Designing a nanobody against a gamma-butyrobetaine hydroxylase-like domain

The target is a gamma-butyrobetaine hydroxylase-like N-terminal domain-containing protein from Ignavibacteriota, possibly just one domain of it.

Target sequence: MKPVQIRVIDKKKLFIKWDDETESEIGLEKLRKRCPCATCLAEREKQSKSYIPILNENEVKIININQVGNYAITVTWKDGHNTGIYEYPFLKKLADEK

Starting nanobody, numbered sequentially along the chain: QVQLAESGGGLVQAGGSLRLSCAASGRTSSLRNMGWFRQAPGKERDFVAGITLSDGRKYYADSVKGRFTITRDNYKNTLYLQMDSLKPEDTAVYYCKGLGYDSSEDVWDFVWGQGTLVTVSS

The predicted pose of the binder on its target:
């Protein structure tokens, strides 16, 4: 499945309409906290399992989205972070998690 | 509201060349990315080449590197795909794809053209 439209809703959620007419929503804090780039993964591995990251407004505001091939998007956050490549199956997985 | 229209497809012998065009019309100032995809009969659409409009960075699928060149004419809002050293495996419908952004609604739209057929005979 591939996205046909992506929208930010209420400054809190990423909405994705897929080409099979299904839809997904992902909280922006979750999207940022689950960033799949190597730097973010390394940071999470260094932290205790009880650590709860506090994200400021610039870390959870999207200012741009770019496509990567036919399989992923990158997200540019207002704080300048843009190194995460969110593959479409991963986005769907995040949306399906509680 | 961006419309994309492909042209330049046709029949060509292996080793030959074609140049595809994709004319963008409507709200073209919203475009952020453009690219080419292709679909062989019975297969999914595959990425061929793309360009980021802000900095001109280009991306190619491994299967076309060195043979295909993506370019853009900013003044005409037209995307090109120069295809050289064509092989029968390149036979497909070629689609132009765009990614538009409307900042007033925080909406990114993925837009497709209707496609142009390229047939490469052996």
């Amino acid at each position: 499945m591939k996205p046909v439209q992506i929208r930010v809703i209420d400054k809190k959620k990423l909405f994705i309409k897929w080409d099979d007419e299904t839809e997904s929503e992902i909280g922006l804090e979750k999207l940022r906290k689950r960033c799949p780039c190597a730097t973010c993964l390394a940071e999470r591995e260094k932290q205790s399992k009880s650590y709860i990251p506090i994200l400021n407004e610039n870390e959870v505001k999207i200012i741009n989205i770019n496509q990567v091939g036919n399989y992923a998007i990158t997200v540019t956050w207002k704080d300048g972070h843009n190194t995460g490549i969110y593959e479409y199956p991963f986005l769907k997985k995040l949306a399906d998690e509680k | 509201q961006v419309q994309l229209a492909e042209s330049g497809g046709g029949l060509v012998q292996a080793g030959g060349s074609l140049r595809l065009s994709c004319a963008a019309s409507g709200r073209t100032s919203s475009l952020r990315n453009m690219g080419w995809f292709r679909q062989a009969p019975g297969k999914e659409r595959d990425f061929v080449a793309g360009i980021t409009l802000s900095d001109g960075r280009k991306y190619y699928a491994d299967s076309v590197k060195g043979r295909f060149t993506i370019t853009r004419d900013n003044y005409k809002n037209t995307l090109y795909l120069q295809m050289d050293s064509l092989k029968p495996e390149d036979t497909a419908v070629y689609y132009c794809k765009g990614l538009g952004y409307d900042s007033s609604e925080d909406v990114w739209d993925f837009v497709w053209g209707q496609g142009t057929l390229v047939t490469v005979s052996s």

All structures and outcomes here are a model's predictions, plausible but untested by experiment.

Problem: What does glutamine in place of Lys97, in the binder's CDR3, do to the starting design?

Solution: It ranks far better and becomes the baseline. The starting design has no reliably predicted binding mode, whereas this one docks with Gln97 hydrogen bonding to the target's Gln67. A neutral amide can both donate and accept hydrogen bonds, which probably suits that partner.

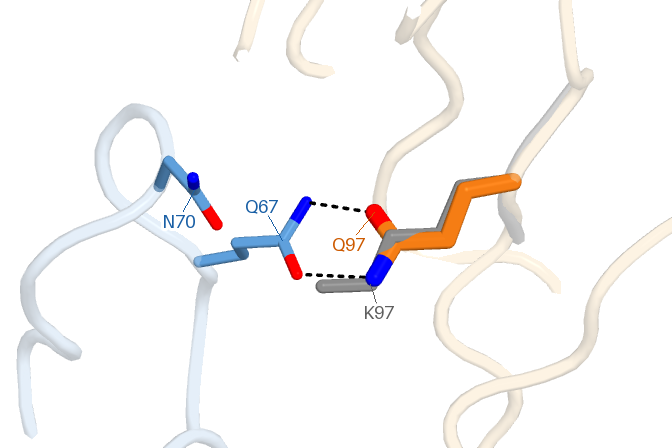
Glutamine in place of Lys97 near the target's Gln67 and Asn70, with the old side chain gray, the new one orange and target residues blue. In every panel, a dashed line is a polar contact in that particular model; some don't hold up in repeat predictions, and the text doesn't count them.

Problem: How does the design respond to phenylalanine in place of Leu99, also in CDR3?

Solution: It ranks about the same, so leucine stays. The ring keeps leucine's contacts with the target's Asn66 and Gln67 and adds Ile65, while the binder's Tyr59 reaches the target's Val68 and Gly69. However, the binder's Asp106 stops packing against the target's Val8, and its Phe110 loses contact with Ile6 and a backbone bond to Val4. Gains and losses may cancel.

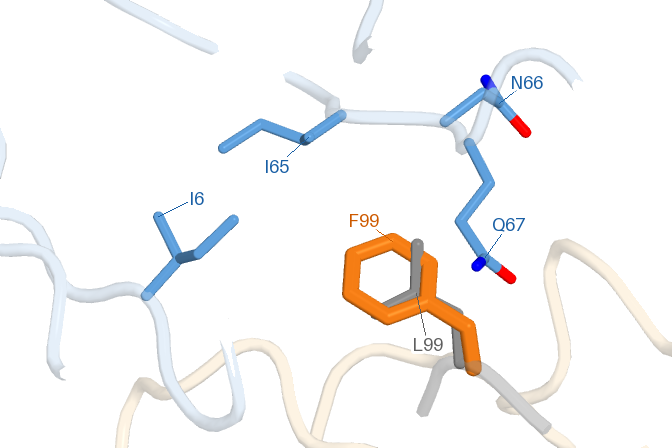
Phenylalanine in place of Leu99, with the target's Ile6, Ile65, Asn66 and Gln67.

Problem: What follows from threonine in place of Arg32 in CDR1, together with lysine in place of Gln97?

Solution: The pair ranks worse and is dropped. Arg32 hydrogen bonds to the target's Asn64, while threonine bonds to the backbone of Ile65 instead. Lys97 only grazes the target's Gln67 and Asn70. Losing the glutamine's bond is a plausible cause, though the two effects cannot be separated.

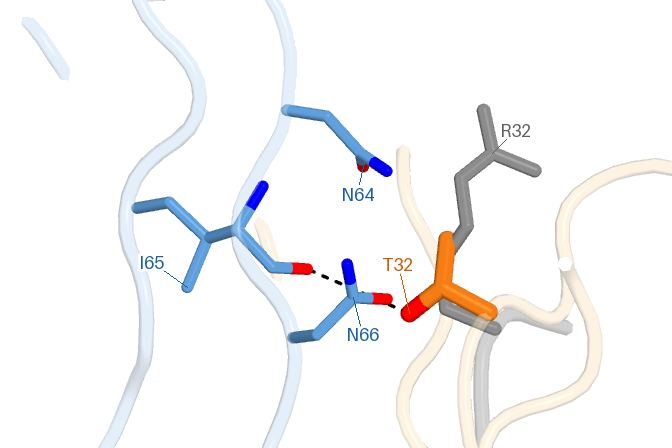
Threonine in place of Arg32, with the target's Asn64, Ile65 and Asn66.

Problem: Suppose the only mutation is serine in place of Gln97. What happens?

Solution: The design is a poorer predicted binder, and glutamine stays. Serine is polar too, but hardly reaches the target's Gln67. The hydrogen bond seems to need glutamine's length as well as its polarity.

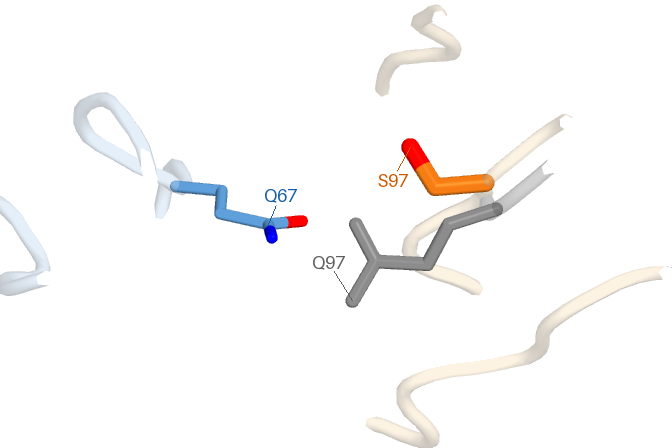
Serine in place of Gln97, with the target's Gln67.

Problem: What is the effect of asparagine in place of Asp109 in CDR3?

Solution: This ranks higher and joins Gln97 in the baseline. Both side chains hydrogen bond to the target's Gln5, so the contacts do not explain the gain. Perhaps a neutral amide is easier to shield from water than a charged carboxylate.

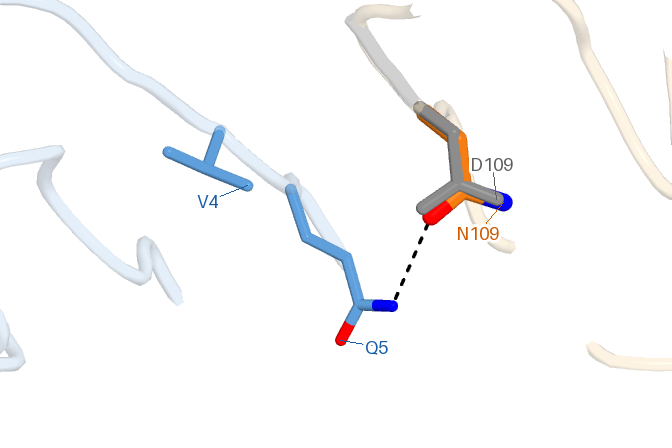
Asparagine in place of Asp109, with the target's Val4 and Gln5.

Problem: In CDR2, what comes of serine in place of Asp55?

Solution: The ranking is essentially unchanged, and the baseline keeps aspartate. Neither residue makes lasting contact with the target, which is probably why removing this charge matters little.

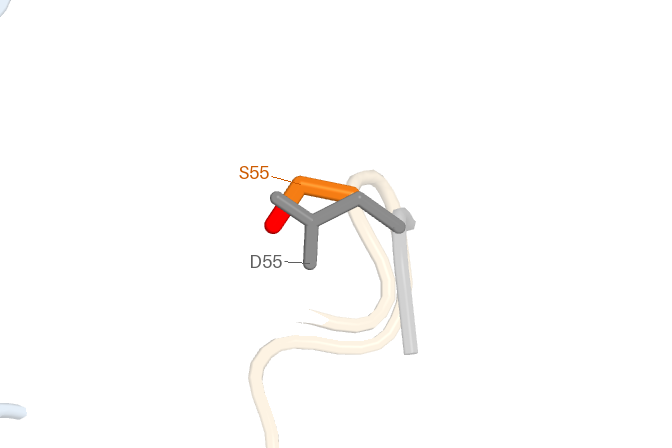
Serine in place of Asp55, with no target residue near enough to be drawn.

Problem: How does CDR3 take tryptophan in place of Asp106 along with valine in place of Trp108?

Solution: The design ranks far lower and is discarded. In the baseline, Asp106 touches the target's Val8 and bonds with it backbone to backbone. Trp108 bonds likewise with the target's Ile6 and lies against Ile6, Val8, Ile62, Asn64 and Ile65. The variant has no dependable docked position. Valine probably cannot cover that largely hydrophobic patch, though either mutation could contribute.

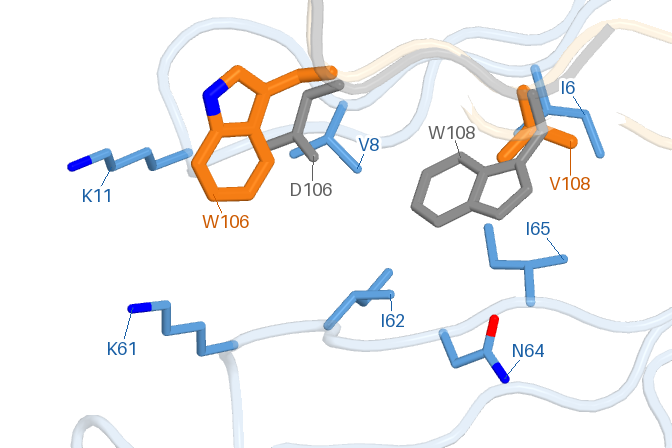
Valine in place of Trp108 and tryptophan in place of Asp106, with target residues including Ile6, Val8, Ile62 and Ile65.

Problem: What about leucine in place of Trp108, on its own?

Solution: It too ranks far worse, and tryptophan stays. The model cannot place the binder with confidence, so changing this residue alone is enough to unsettle the complex. Leucine is hydrophobic, but apparently lacks the broad face that spans the target's Ile6, Val8, Ile62 and Ile65.

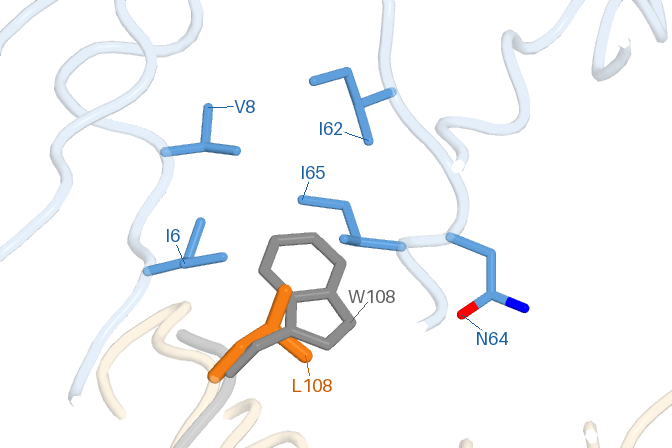
Leucine in place of Trp108, with the target's Ile6, Val8, Ile62, Asn64 and Ile65.

Problem: Back in CDR1, how does tyrosine in place of Arg32 fare?

Solution: It gives a much poorer predicted binder and is not kept. In the current baseline, Arg32 only brushes the target's Asn64, Ile65 and Asn66. Tyrosine rests against Asn64, and the binder's Leu99 gains contact with the target's Ile65. These added contacts leave the drop unexplained.

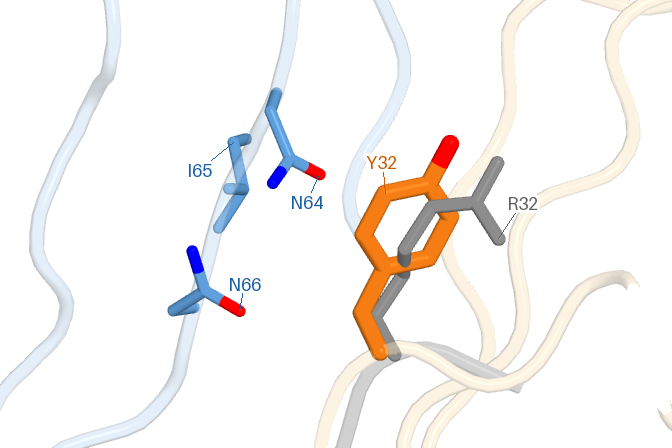
Tyrosine in place of Arg32, with the target's Asn64, Ile65 and Asn66.

Problem: Where does phenylalanine in place of Trp108 leave the design?

Solution: It ranks lower, though less severely than with leucine, and Trp108 remains. Phenylalanine keeps the backbone bond with the target's Ile6 and the packing against Asn64 and Ile65, and the binder's Leu99 also reaches Ile65. But packing against the target's Ile6, Val8 and Ile62 disappears. The smaller ring seems to do only part of tryptophan's job.

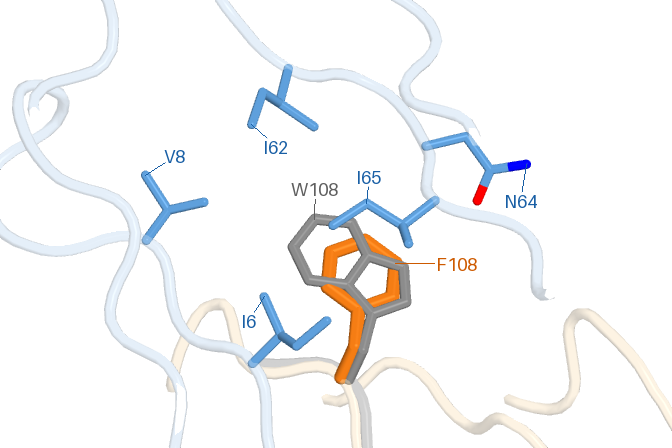
Phenylalanine in place of Trp108, with the target's Ile6, Val8, Ile62, Asn64 and Ile65.

Problem: Further along CDR3, what does methionine in place of Phe110 bring?

Solution: The variant ranks far worse and is set aside. Phe110 nestles against the target's Pro3, Val4, Ile6 and Gln67, and its backbone bonds with that of Val4. Methionine retains that bond but packs only against Pro3 and Gln67, while the binder's Leu99 picks up the target's Ile65. A flexible chain probably fills this site less well than a flat ring.

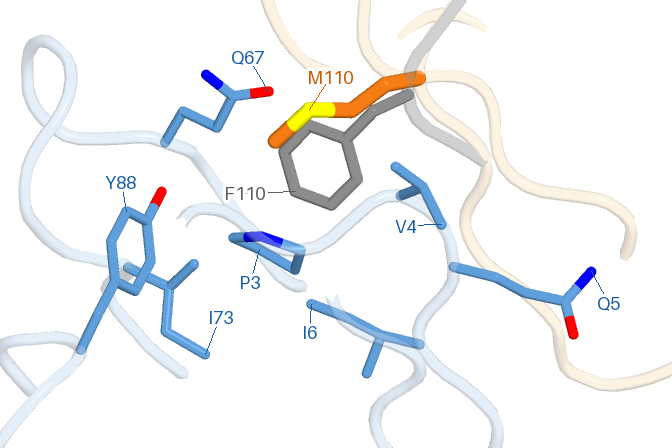
Methionine in place of Phe110, with target residues including Pro3, Val4, Ile6 and Gln67.

Problem: What results from lysine in place of Asn109 and proline in place of Phe110?

Solution: Together they rank far lower, and neither is kept. No convincing complex forms to replace the one where Asn109 bonds to the target's Gln5 and Phe110 to Val4. Proline lacks both a ring of phenylalanine's size and a backbone NH, and lysine adds charge, so either could be responsible.

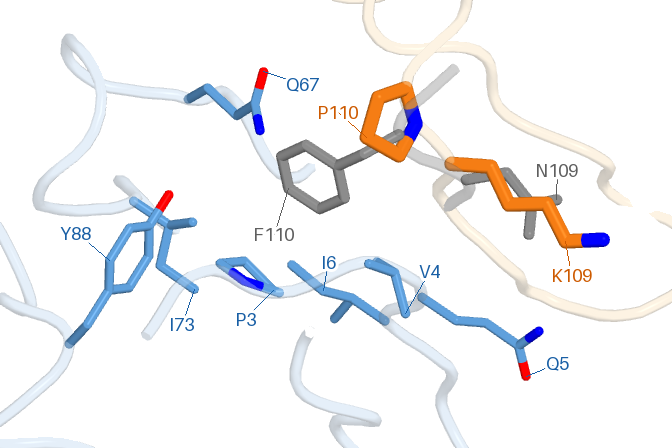
Proline in place of Phe110 and lysine in place of Asn109, with target residues including Pro3, Val4, Gln5 and Ile6.

Problem: And with glutamate in place of Phe110?

Solution: Predicted binding is far poorer, so the baseline stands. The binder's placement becomes uncertain. A carboxylate is probably costly to bury where phenylalanine meets the target's nonpolar Pro3, Val4 and Ile6.

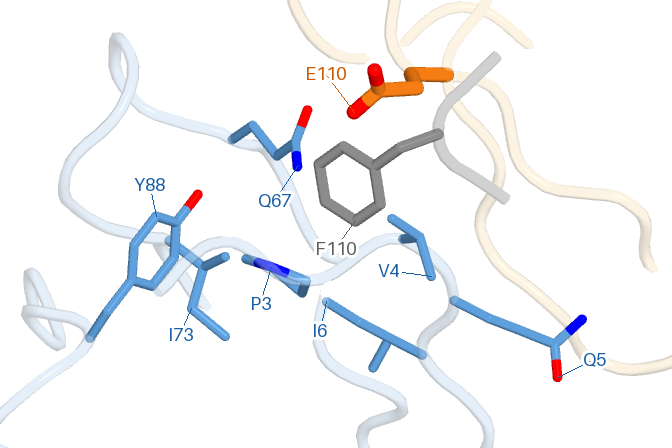
Glutamate in place of Phe110, with target residues including Pro3, Val4, Ile6 and Gln67.

Problem: How does tyrosine in place of Asp106 combine with isoleucine in place of Phe110?

Solution: The combination ranks far worse and is dropped. It yields no trustworthy docking, where the original residues pair with the backbone of the target's Val8 and Val4. Isoleucine may be a poor stand-in for the ring, but tyrosine's share of the loss is unknown.

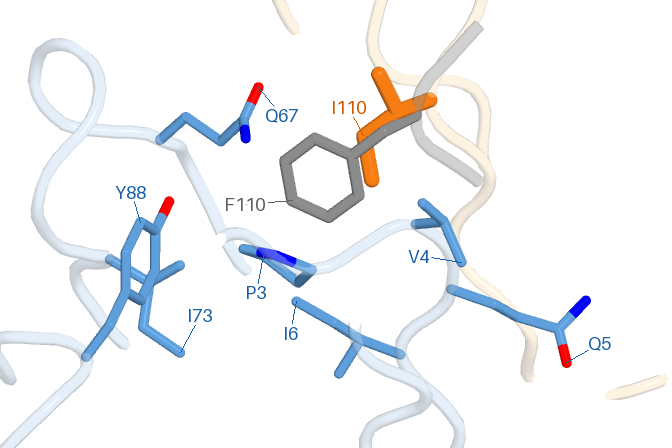
Isoleucine in place of Phe110, with target residues including Pro3, Val4, Ile6 and Gln67.

Problem: What do leucine in place of Asn33 in CDR1 and leucine in place of Phe110 do together?

Solution: They rank far lower, and both are rejected. Asn33 sits against the target's Asn66 and Gln67 and hydrogen bonds to the backbone of Gln67. Leucine's side chain cannot make that bond, and Phe110's ring is gone as well. Either loss might explain why the model finds no settled arrangement.

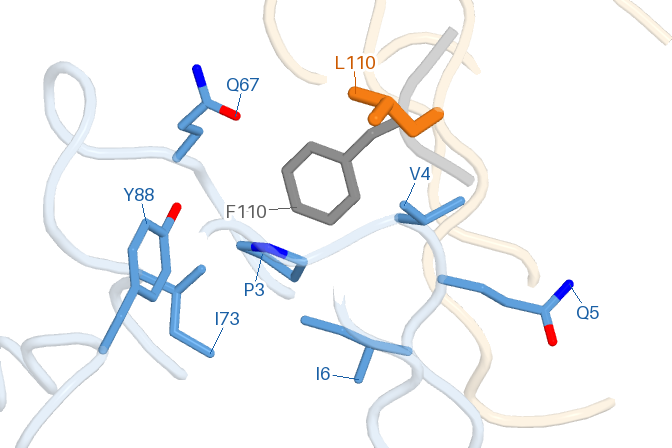
Leucine in place of Phe110, laid onto the earlier design's pose, with target residues including Pro3, Val4, Ile6 and Gln67.

Problem: What happens with glycine in place of Phe110?

Solution: The design ranks far worse, with no reliable binding mode, and phenylalanine stays. Glycine could in principle still bond to the backbone of the target's Val4, but it offers no side chain to Pro3, Val4, Ile6 or Gln67 and makes the loop more flexible. Backbone pairing alone appears insufficient.

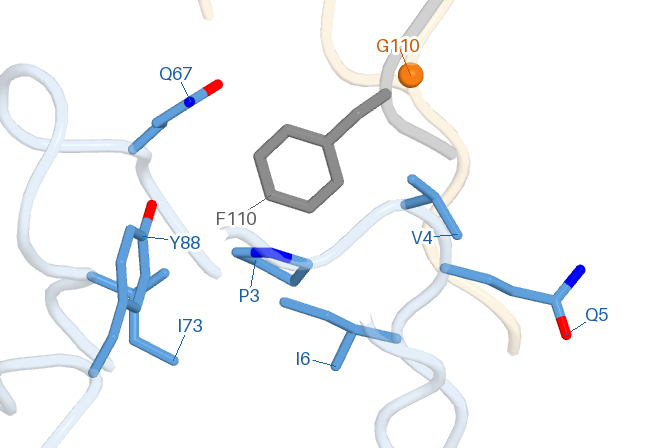
Glycine in place of Phe110, with target residues including Pro3, Val4, Ile6 and Gln67.

Problem: What is the outcome of proline in place of Glu105 in CDR3?

Solution: It is a poorer predicted binder, so glutamate is retained. Glu105 forms a salt bridge with the target's Arg7, whereas proline merely skims Val8. Losing the charge pair is the likely cause, though proline also constrains the backbone.

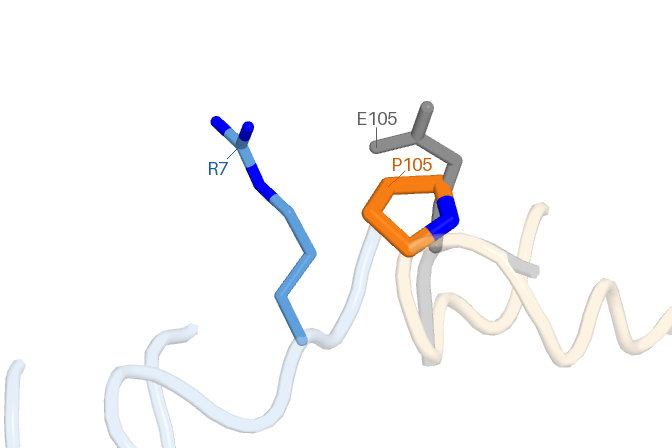
Proline in place of Glu105, with the target's Arg7.

Problem: How does the design fare with glutamine in place of Asn33 and, in CDR2, asparagine in place of Ser54?

Solution: It ranks far higher, and both mutations enter the baseline. Gln33 keeps the contact with the target's Asn66 and the bond to the backbone of Gln67, but no longer packs against Gln67. Position 54 has no consistent target contact before or after. In the binder's framework, Phe37 gains the target's Gly69 and Arg45 gains a hydrogen bond to Asn70 involving the backbone, while Phe47 leaves Asn70. The longer glutamine may let the framework settle differently, but neither mutation is tested alone.

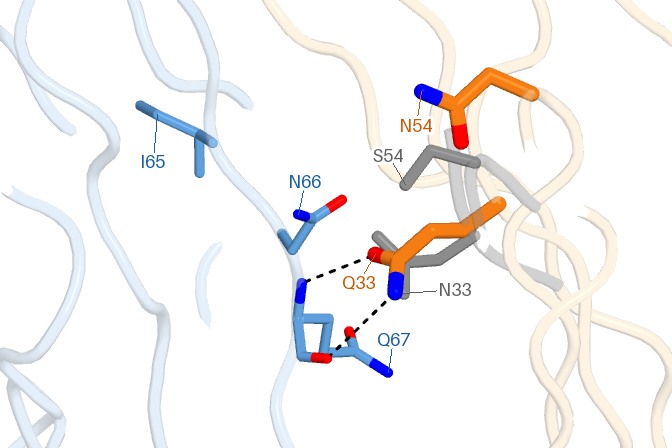
Glutamine in place of Asn33 and asparagine in place of Ser54, with the target's Ile65, Asn66 and Gln67.

Problem: What does tyrosine in place of Phe110 do to this baseline?

Solution: It ranks far worse and is not adopted. Tyrosine preserves the packing against the target's Pro3, Val4, Ile6 and Gln67 and the backbone bond with Val4. Only the binder's Leu99 loses its contact with the target's Asn66, which hardly explains so large a fall. The added hydroxyl may lack room or a bonding partner.

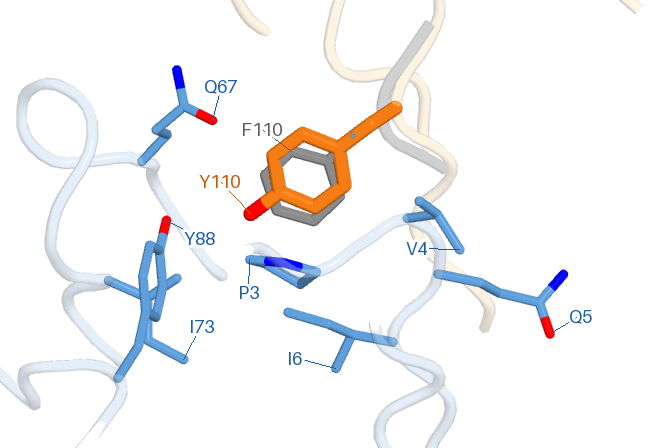
Tyrosine in place of Phe110, with target residues including Pro3, Val4, Ile6 and Gln67.

The best design overall carries Gln33, Asn54, Gln97 and Asn109. It ranks far better than the start, and its interface is predicted with confidence.

Final sequence: QVQLAESGGGLVQAGGSLRLSCAASGRTSSLRQMGWFRQAPGKERDFVAGITLNDGRKYYADSVKGRFTITRDNYKNTLYLQMDSLKPEDTAVYYCQGLGYDSSEDVWNFVWGQGTLVTVSS

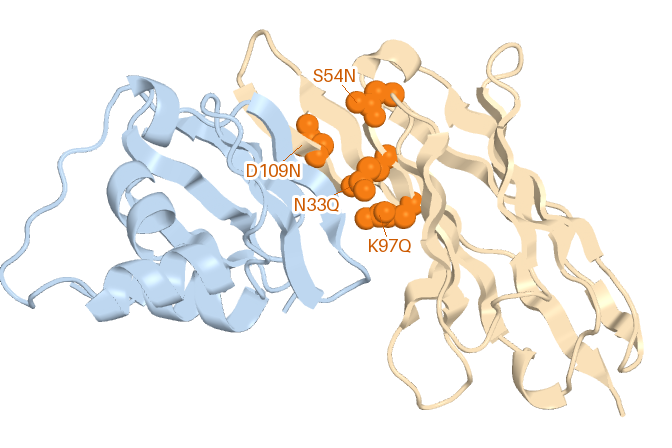
The whole final complex, with the target pale blue, the binder pale orange and side chains that differ from the start as orange spheres.

The predictions favor a CDR3 that runs alongside the target's strand from Val4 to Val8, with binder residues 106, 108 and 110 pairing backbone to backbone with Val8, Ile6 and Val4. Two aromatic side chains appear to anchor it: Trp108 across the target's Ile6, Val8, Ile62, Asn64 and Ile65, and Phe110 against Pro3, Val4, Ile6 and Gln67. The binder's Val107 lies against the target's Gln5 and Arg7.

Around this core, the predictions favor an acidic side chain at binder position 105 for the target's Arg7, and neutral amides at 109 for Gln5, at 97 for Gln67 and at 33 for the backbone of Gln67. The binder's Leu99 rests on the target's Asn66, while framework residues Phe37, Arg45 and Phe47 meet the target's loop at Gly69 and Asn70.

In the binder, the predictions argue against smaller side chains at 108, any of the tested replacements at 110, even tyrosine, serine or lysine at 97, proline at 105 and tyrosine at 32.